# Mutating a nanobody against a thioredoxin family protein

Target, a thioredoxin family protein or one domain of it: MNVGIVFFGASWCRPCKAAWPLTQRMAEEFGVALDYVDVEYGDNRANDVTAIPTVRAYDEHGDMVAEIRGNVSQGQLDAFFGELS

Starting nanobody: QVQLQESGGGLVQPGGSLRLSCAASGSVSDDYNSGWYRQAPGKQREPVAISFDDGSTEYAEPVKGRFTISRDNAQNKVYLQMNSLKPEDTAVYYCWLYQFDKYDLSWGQGTQVTVSS

Modelled complex:
């Protein structure tokens, strides 16, 4: 599957600090691109984000195909990346 | 599930003052960060001020010494006192609130501040 992953967070978000390295490891393991987006700054994809951390997968057409909102744990990431296979 | 409503914006002359209010309703926990950001036409949004749950505050460099963020936890309100306003402060000001235990981030609808002679 040809997808890109976006992690939405903020510098003041303590749960984001815990979740970001887990997400990085999974993205590296699956060989997919990963972007970090700070919700306080100008990326329009963050405009509808109401929980952080949030992890989204977008297909090559820009459609969201998977999402984790809030509690980004290893188990949540396992399921999320499993859906992309 | 927190709803935010800003008020207090308007037109003011350079050197003037405004006080913005942000009223939070819904299920608001005791532990939250809250803050303000602003966006001027044709520009990216930028942070202005943060009030942390431990009582500390942080300000963007352009507003330090002129703006003061405060909160009233009993009424679930956050305030931004803006003094010595300049034309470059003209923007729509938005409040936000983040609840750690719920991972919940809420945004307000914005209030216009215009500094012009």
């Amino acid at each position: 599957m040809n997808v890109g992953i976006v992690f939405f967070g903020a510098s003041w978000c303590r749960p984001c600090k815990a979740a970001w390295p887990l997400t990085q490891r999974m993205a590296e393991e699956f060989g997919v691109a990963l972007d970090y987006v700070d919700v306080e700054y100008g990326d329009n994809r963050a405009n509808d984000v109401t929980a952080i951390p949030t992890v989204r997968a977008y297909d090559e057409h820009g459609d969201m195909v998977a999402e984790i909102r809030g509690n980004v744990s290893q188990g949540q990431l396992d399921a999320f990346f499993g859906e992309l296979s | 599930q927190v709803q935010l409503q800003e008020s207090g914006g308007g037109l003011v002359q350079p050197g003037g003052s405004l006080r913005l209010s942000c009223a939070a309703s819904g299920s608001v926990s005791d532990d939250y960060n809250s803050g303000w950001y602003r966006q001027a036409p044709g520009k990216q949004r930028e942070p202005v001020a943060i009030s942390f749950d431990d009582g500390s505050t942080e300000y963007a460099e352009p507003v330090k010494g002129r703006f003061t963020i405060s909160r009233d936890n009993a009424q679930n309100k956050v305030y931004l006192q803006m003094n010595s306003l300049k034309p470059e402060d003209t923007a729509v000001y938005y409040c936000w609130l983040y609840q750690f235990d719920k991972y919940d981030l809420s945004w307000g609808q914005g209030t216009q501040v215009t500094v012009s002679s």

The site comprises target R14 and P15, in a helix, and loop residues W12, C13, V39 to G42, V49 to P53, G70 and N71. Numbering is sequential along each chain, without an antibody scheme. The structures are models, so every binding effect is a prediction rather than a measurement. Each mutant is built from, and compared with, the best design so far, called the incumbent.

## Y to F at position 103

Q: Binder Y103, in CDR3, lies against target P15, G70 and N71 and forms a backbone hydrogen bond with target I52. Does its hydroxyl matter?

A: The score is about level, and the incumbent stays. F103 keeps those contacts, suggesting that the hydroxyl adds little.

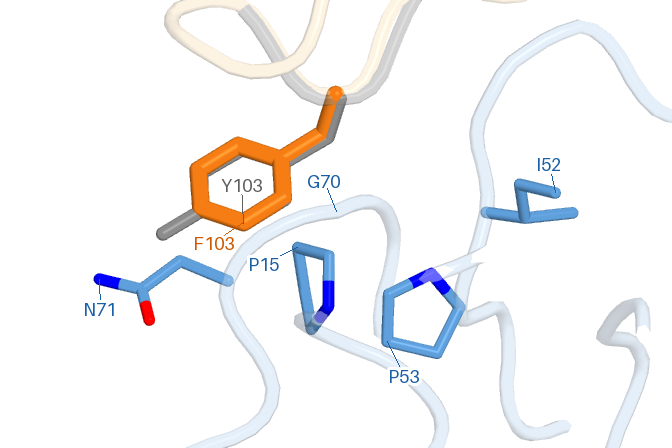
Y to F at 103 near target P15, G70 and N71, with the old side chain gray, the new one orange and target residues blue. Here and below, any dashes link polar atoms that lie close in one sampled model; the text goes by what most predictions agree on, which may be fewer bonds.

## Y to V at position 98, D to S at 104

Q: In CDR3, binder Y98 contacts target W12, C13 and I52 and hydrogen-bonds to the I52 backbone. Binder D104 grazes target T50. What happens when both shrink?

A: This mutant is predicted to bind much more weakly and is dropped. It cannot be placed reliably on the target. Losing the well-connected tyrosine is the likelier cause, though the mutations are not separated.

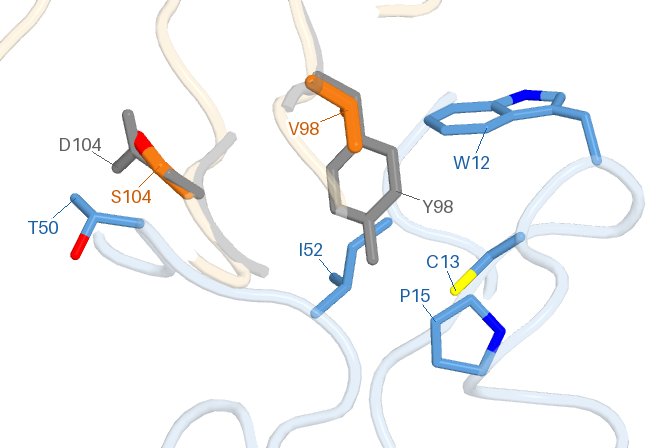
Y to V at 98 and D to S at 104, with target W12, C13, T50 and I52.

## F to L at position 52, Y to F at 98, Y to R at 103

Q: Binder F52, in CDR2, brushes target W12. Binder Y98 bonds to target I52, and binder Y103 covers target P15, G70 and N71. How does replacing all three rings fare?

A: It is far inferior by the score, so the incumbent stands. Binder L52 still brushes W12, F98 packs but has no hydroxyl for the hydrogen bond, and R103 loses N71. Either loss could contribute.

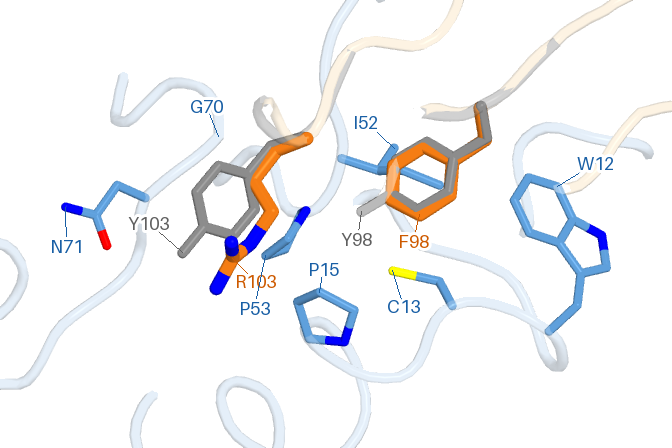
Y to R at 103 and Y to F at 98, with target W12, P15, I52 and N71.

## Y to D at position 98

Q: Can aspartate replace binder Y98 against target W12, C13 and I52?

A: The mutant is predicted to bind more weakly and is discarded. D98 reaches only W12. Binder Y103 also shifts, trading target P15 and I52 for a backbone bond to target R69. The tyrosine probably helps seat the whole loop.

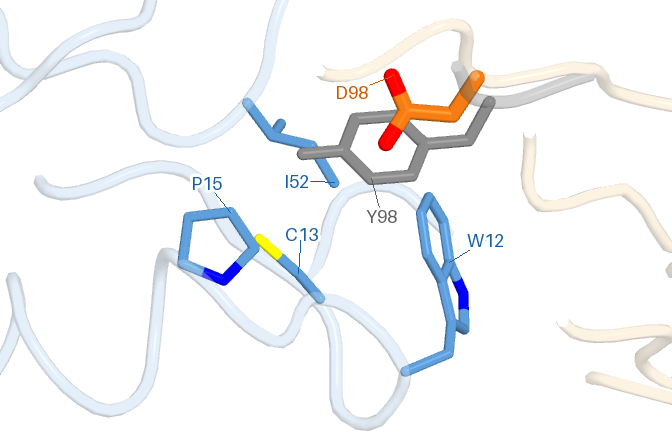
Y to D at 98, with target W12, C13 and I52.

## I to L at position 50, Y to F at 98, L to V at 105

Q: Binder I50, in CDR2, touches target W12, and binder Y98 bonds to target I52. Binder L105, in CDR3, meets target V39 and I52 and pairs backbones with target T50. What do three conservative mutations do?

A: Predicted binding is much weaker, and none is kept. No dependable pose emerges, so the cause is unresolved. Chemically similar side chains can still differ in reach and branching.

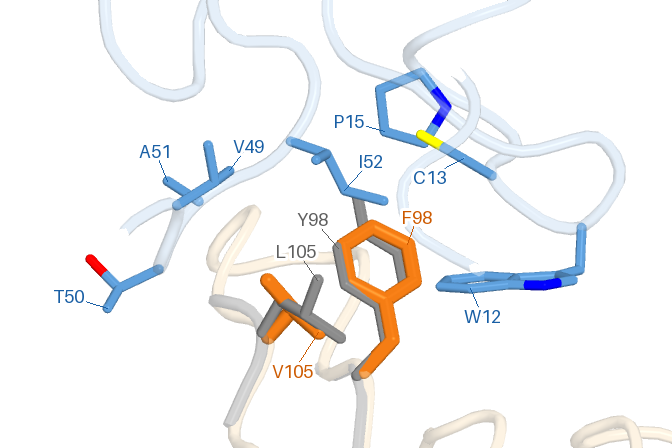
L to V at 105 and Y to F at 98, with target W12, T50 and I52.

## Y to V at position 103

Q: Binder Y103 spans target P15, G70 and N71. How does a short, branched side chain compare?

A: By the score it is inferior, leaving the incumbent in place. V103 keeps the backbone bond but misses N71, and binder I50 loses target W12. Valine may be too short.

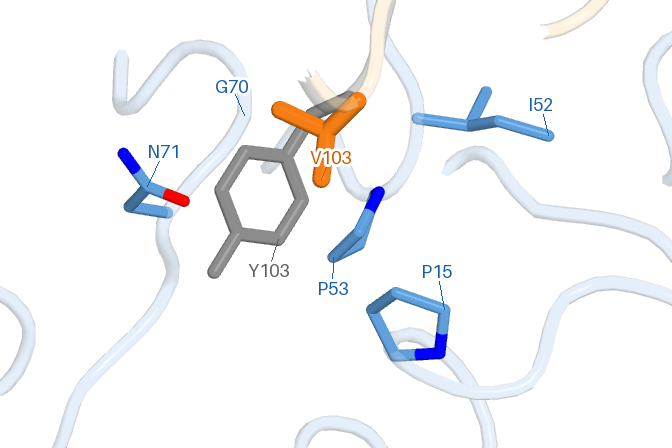
Y to V at 103, with target P15, G70 and N71.

## Y to L at position 103

Q: What about leucine on the same target patch of P15, G70 and N71?

A: This mutant is predicted to bind more weakly and is set aside. L103 retains the tyrosine's contacts, although binder L105 loses target I52. Shape may matter, but the contacts give no clear explanation.

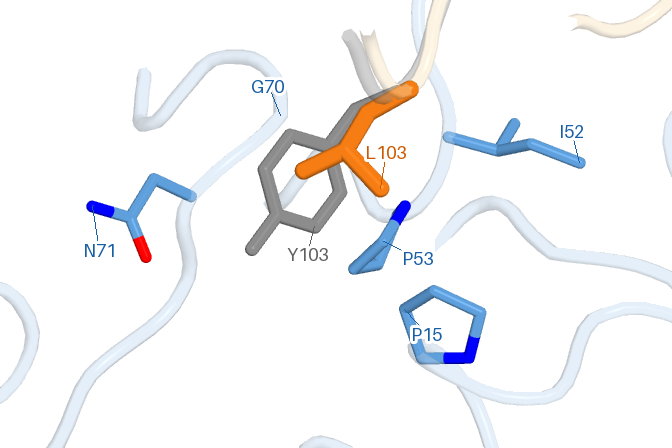
Y to L at 103, with target P15, G70 and N71.

## F to Q at position 100, Y to Q at 103

Q: Binder F100, in CDR3, rests on target R14, and binder Y103 on target P15, G70 and N71. What follows when both become amides?

A: The mutant is predicted to bind more tightly and becomes the incumbent. Q100 still packs against R14 and adds hydrogen bonds to the target backbone at W12 and R14. Q103 gives up G70 but bonds to the backbone and side chain of N71. Glutamine both donates and accepts hydrogen bonds, which plausibly suits these polar groups. The credit belongs to the pair.

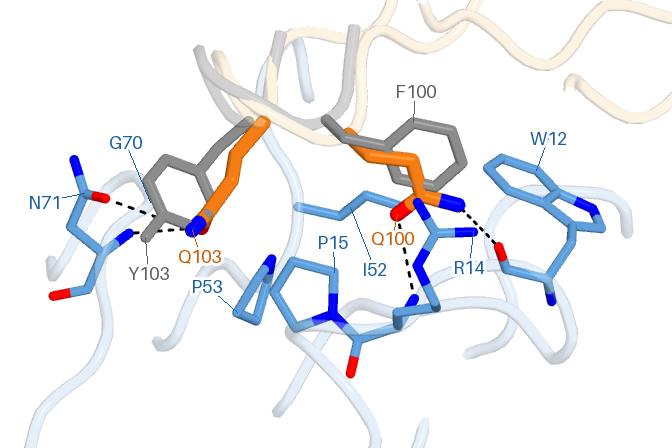
Y to Q at 103 and F to Q at 100, with target W12, R14, P15 and N71.

## I to L at position 50, L to G at 105

Q: Binder I50 now only skims target W12 and E40. Binder L105 packs against target V39 and T50, pairing backbones with the latter. What is the effect of these mutations?

A: The score rates the mutant far inferior, and it is rejected. Its placement is uncertain. Glycine removes a packing side chain and loosens the backbone, a plausible cause, though position 50 may contribute.

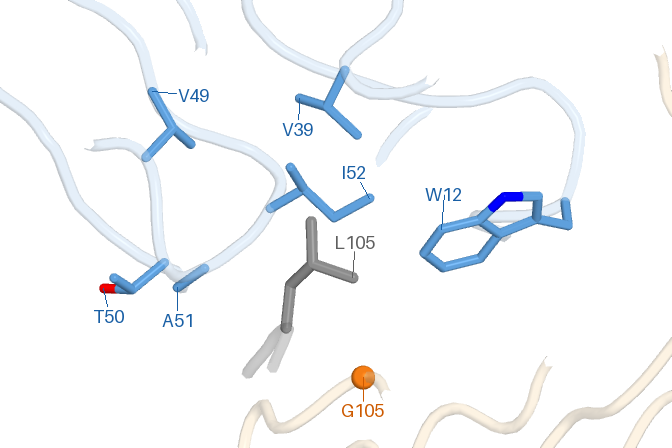
L to G at 105, with target V39, T50 and I52.

## D to N at position 53, Y to D at 98

Q: Binder D53, in CDR2, forms a salt bridge with target R14, while binder Y98 contacts target W12, C13 and I52. Can the negative charge move from 53 to 98?

A: Much weaker binding is predicted, so the incumbent remains. Neutral N53 makes no lasting contact, D98 touches only W12, and binder Q100 loses W12 and R14. Aspartate at 98 is already unfavorable alone, and losing the salt bridge probably adds to the cost.

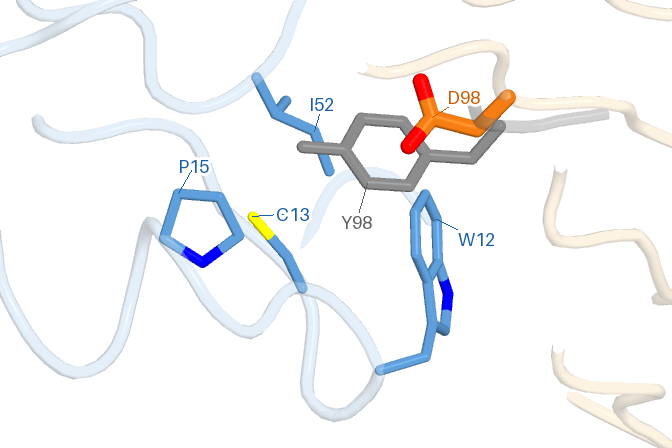
Y to D at 98, with target W12, C13 and I52.

## F to H at position 52, Y to N at 98

Q: Binder F52 now packs against target W12, and binder Y98 bridges target W12, C13 and I52. How do smaller polar residues perform?

A: They are inferior by the score and are not adopted. H52 keeps W12, which binder N33 now packs against too, but N98 loses C13 and I52. Like aspartate, asparagine seems too short.

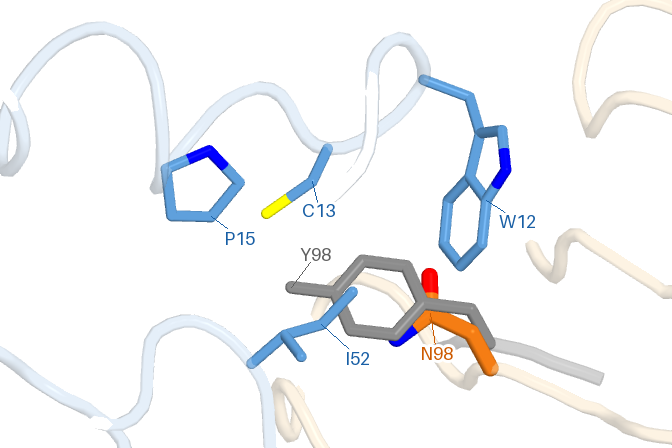
Y to N at 98, with target W12, C13 and I52.

## D to S at position 104

Q: Binder D104 lightly touches target T50 and A51. What does serine do on its own?

A: Predicted binding is essentially unchanged, and D104 stays. S104 just grazes T50, so the position appears peripheral. This points to valine at 98 as the problem in the earlier pairing.

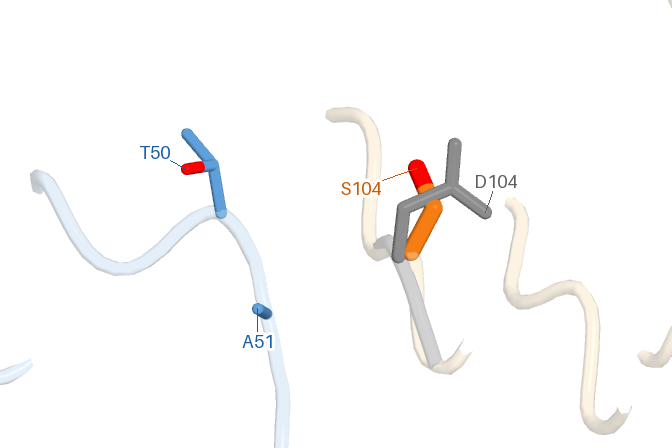
D to S at 104, with target T50 and A51.

## N to P at position 33

Q: Binder N33, in CDR1, hydrogen-bonds to the backbone of target W12. What if proline takes its place?

A: The mutant is superior by the score and takes over as incumbent. P33 exchanges the hydrogen bond for packing against W12, and binder L105 also gains contact with W12. Proline rings often sit well against tryptophan, and a stiffer loop may help too.

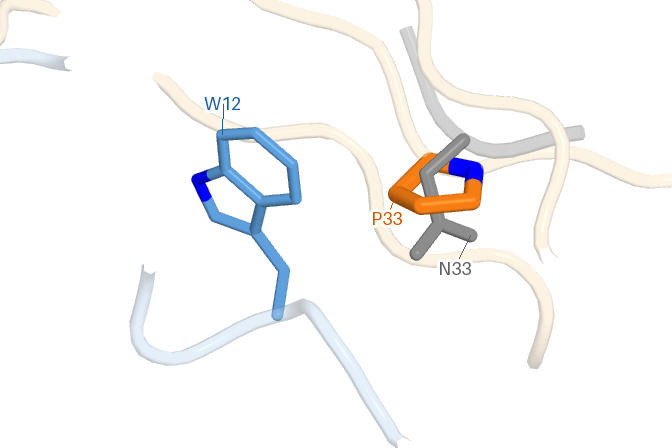
N to P at 33, with target W12.

## Y to F at position 98, Q to D at 100

Q: Binder Y98 hydrogen-bonds to the target backbone at I52, and binder Q100 at W12 and R14. How do phenylalanine and an acid compare?

A: The pair is predicted to bind much more weakly and is dropped. D100 forms a salt bridge with R14, and both new residues touch target P15, but those backbone bonds disappear. The gains apparently cannot compensate. Phenylalanine at 98 recurs in poor mutants, though never alone.

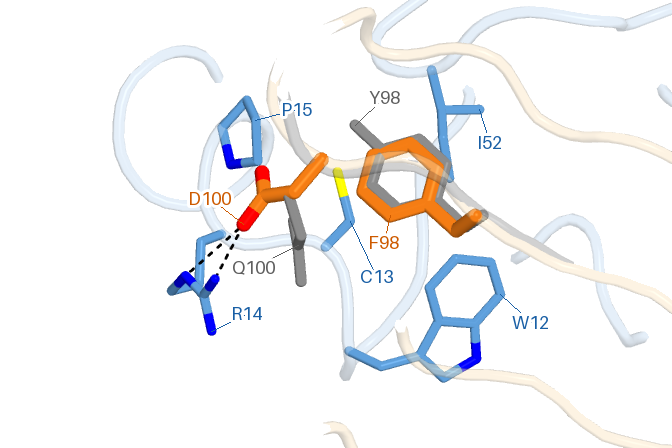
Y to F at 98 and Q to D at 100, with target W12, R14, P15 and I52.

## V to I at position 28, Q to F at 103, D to E at 104

Q: Binder V28, in CDR1, has no lasting target contact. Binder Q103 hydrogen-bonds to target N71, and binder D104 skims target T50 and A51. What do these mutations do together?

A: They give a mutant predicted to bind more tightly, the new incumbent. F103 forfeits the N71 bonds but covers target P15, G70 and N71. Binder Q100 gains P15 and loses its W12 bond. Since I28 stays off the target and E104 only brushes T50, ring packing is a plausible explanation, but it is not isolated.

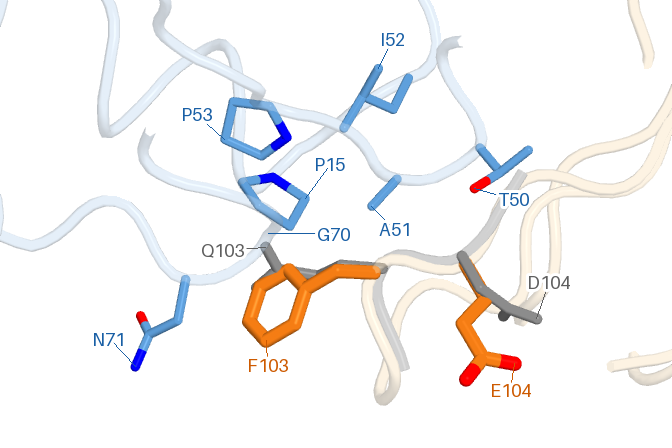
Q to F at 103 and D to E at 104, with target P15, T50, G70 and N71.

## I to W at position 50, F to M at 103

Q: Binder I50 touches target W12, and binder F103 covers target P15, G70 and N71. What happens when one gains rings and the other loses its ring?

A: The score hardly moves, and the incumbent holds. M103 preserves the contacts. W50 leaves W12 to pack against and hydrogen-bond with target E40, while binder R45 and P47 lose E40. Gains and losses may cancel.

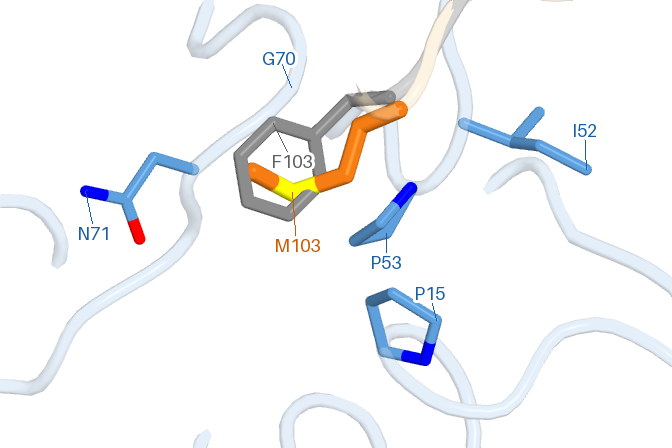
F to M at 103, with target P15, G70 and N71.

## W to M at position 96, L to I at 105

Q: Binder W96, in CDR3, contacts target W12 and hydrogen-bonds to target E40. Binder L105 meets target W12, V39 and T50. What comes of reshaping both?

A: Tighter binding is predicted, and this mutant becomes the incumbent. M96 keeps W12, while binder framework Y37 takes up bonding to E40. I105 retains the backbone bond and lies along target T50, A51 and I52. Methionine may make room for Y37, and isoleucine's branching favors an extended backbone, but their shares are unknown.

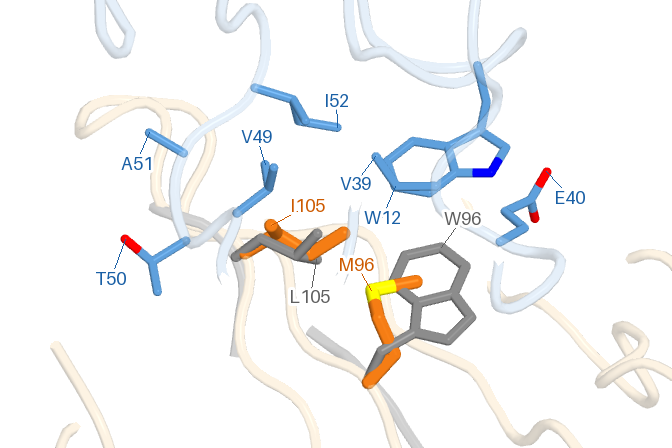
L to I at 105 and W to M at 96, with target W12, E40, T50 and I52.

## F to Y at position 103

Q: Binder F103 rests on target P15, G70 and N71. Does a hydroxyl matter in this setting?

A: The two are comparable by the score, so F103 stays. Y103 makes the same contacts, again suggesting a dispensable hydroxyl.

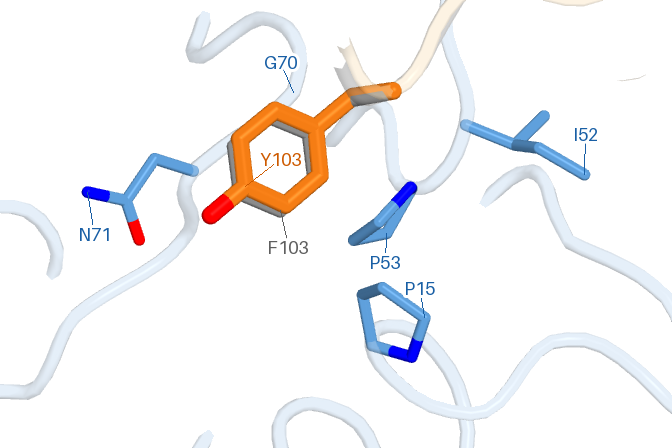
F to Y at 103, with target P15, G70 and N71.

## What the target wants from a binder

The best design carries I28, P33, M96, Q100, F103, E104 and I105. It has a confidently modeled interface and is predicted to bind much more tightly than the start.

Final nanobody: QVQLQESGGGLVQPGGSLRLSCAASGSISDDYPSGWYRQAPGKQREPVAISFDDGSTEYAEPVKGRFTISRDNAQNKVYLQMNSLKPEDTAVYYCMLYQQDKFEISWGQGTQVTVSS

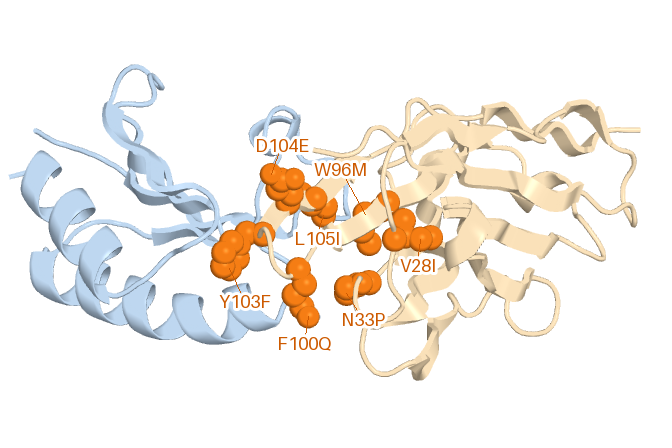
The final complex, with the target pale blue, the binder pale orange and the side chains that differ from the start as orange spheres.

The predictions favor a CDR3 whose backbone pairs with target T50 and I52 through binder positions 105 and 103. They favor tyrosine at 98, reaching from target W12 to the I52 backbone. Position 103 suits an aromatic ring over target P15, G70 and N71, although glutamine and methionine serve in combinations. Position 105 suits a sizable hydrophobic residue such as isoleucine, while 104 is tolerant.

Target W12 is best surrounded by nonpolar side chains, here binder P33, F52 and M96. Target R14 is met by an acid at binder 53 and glutamine at 100. Binder framework Y37, Q44 and R45 supply hydrogen bonds to the target's V39 to Y41 loop.

The predictions argue against replacing binder Y98 or putting valine or leucine at 103. Less certainly, since these mutations come only in combinations, they discourage shrinking 105, neutralizing 53, or using leucine at 50 or aspartate at 100.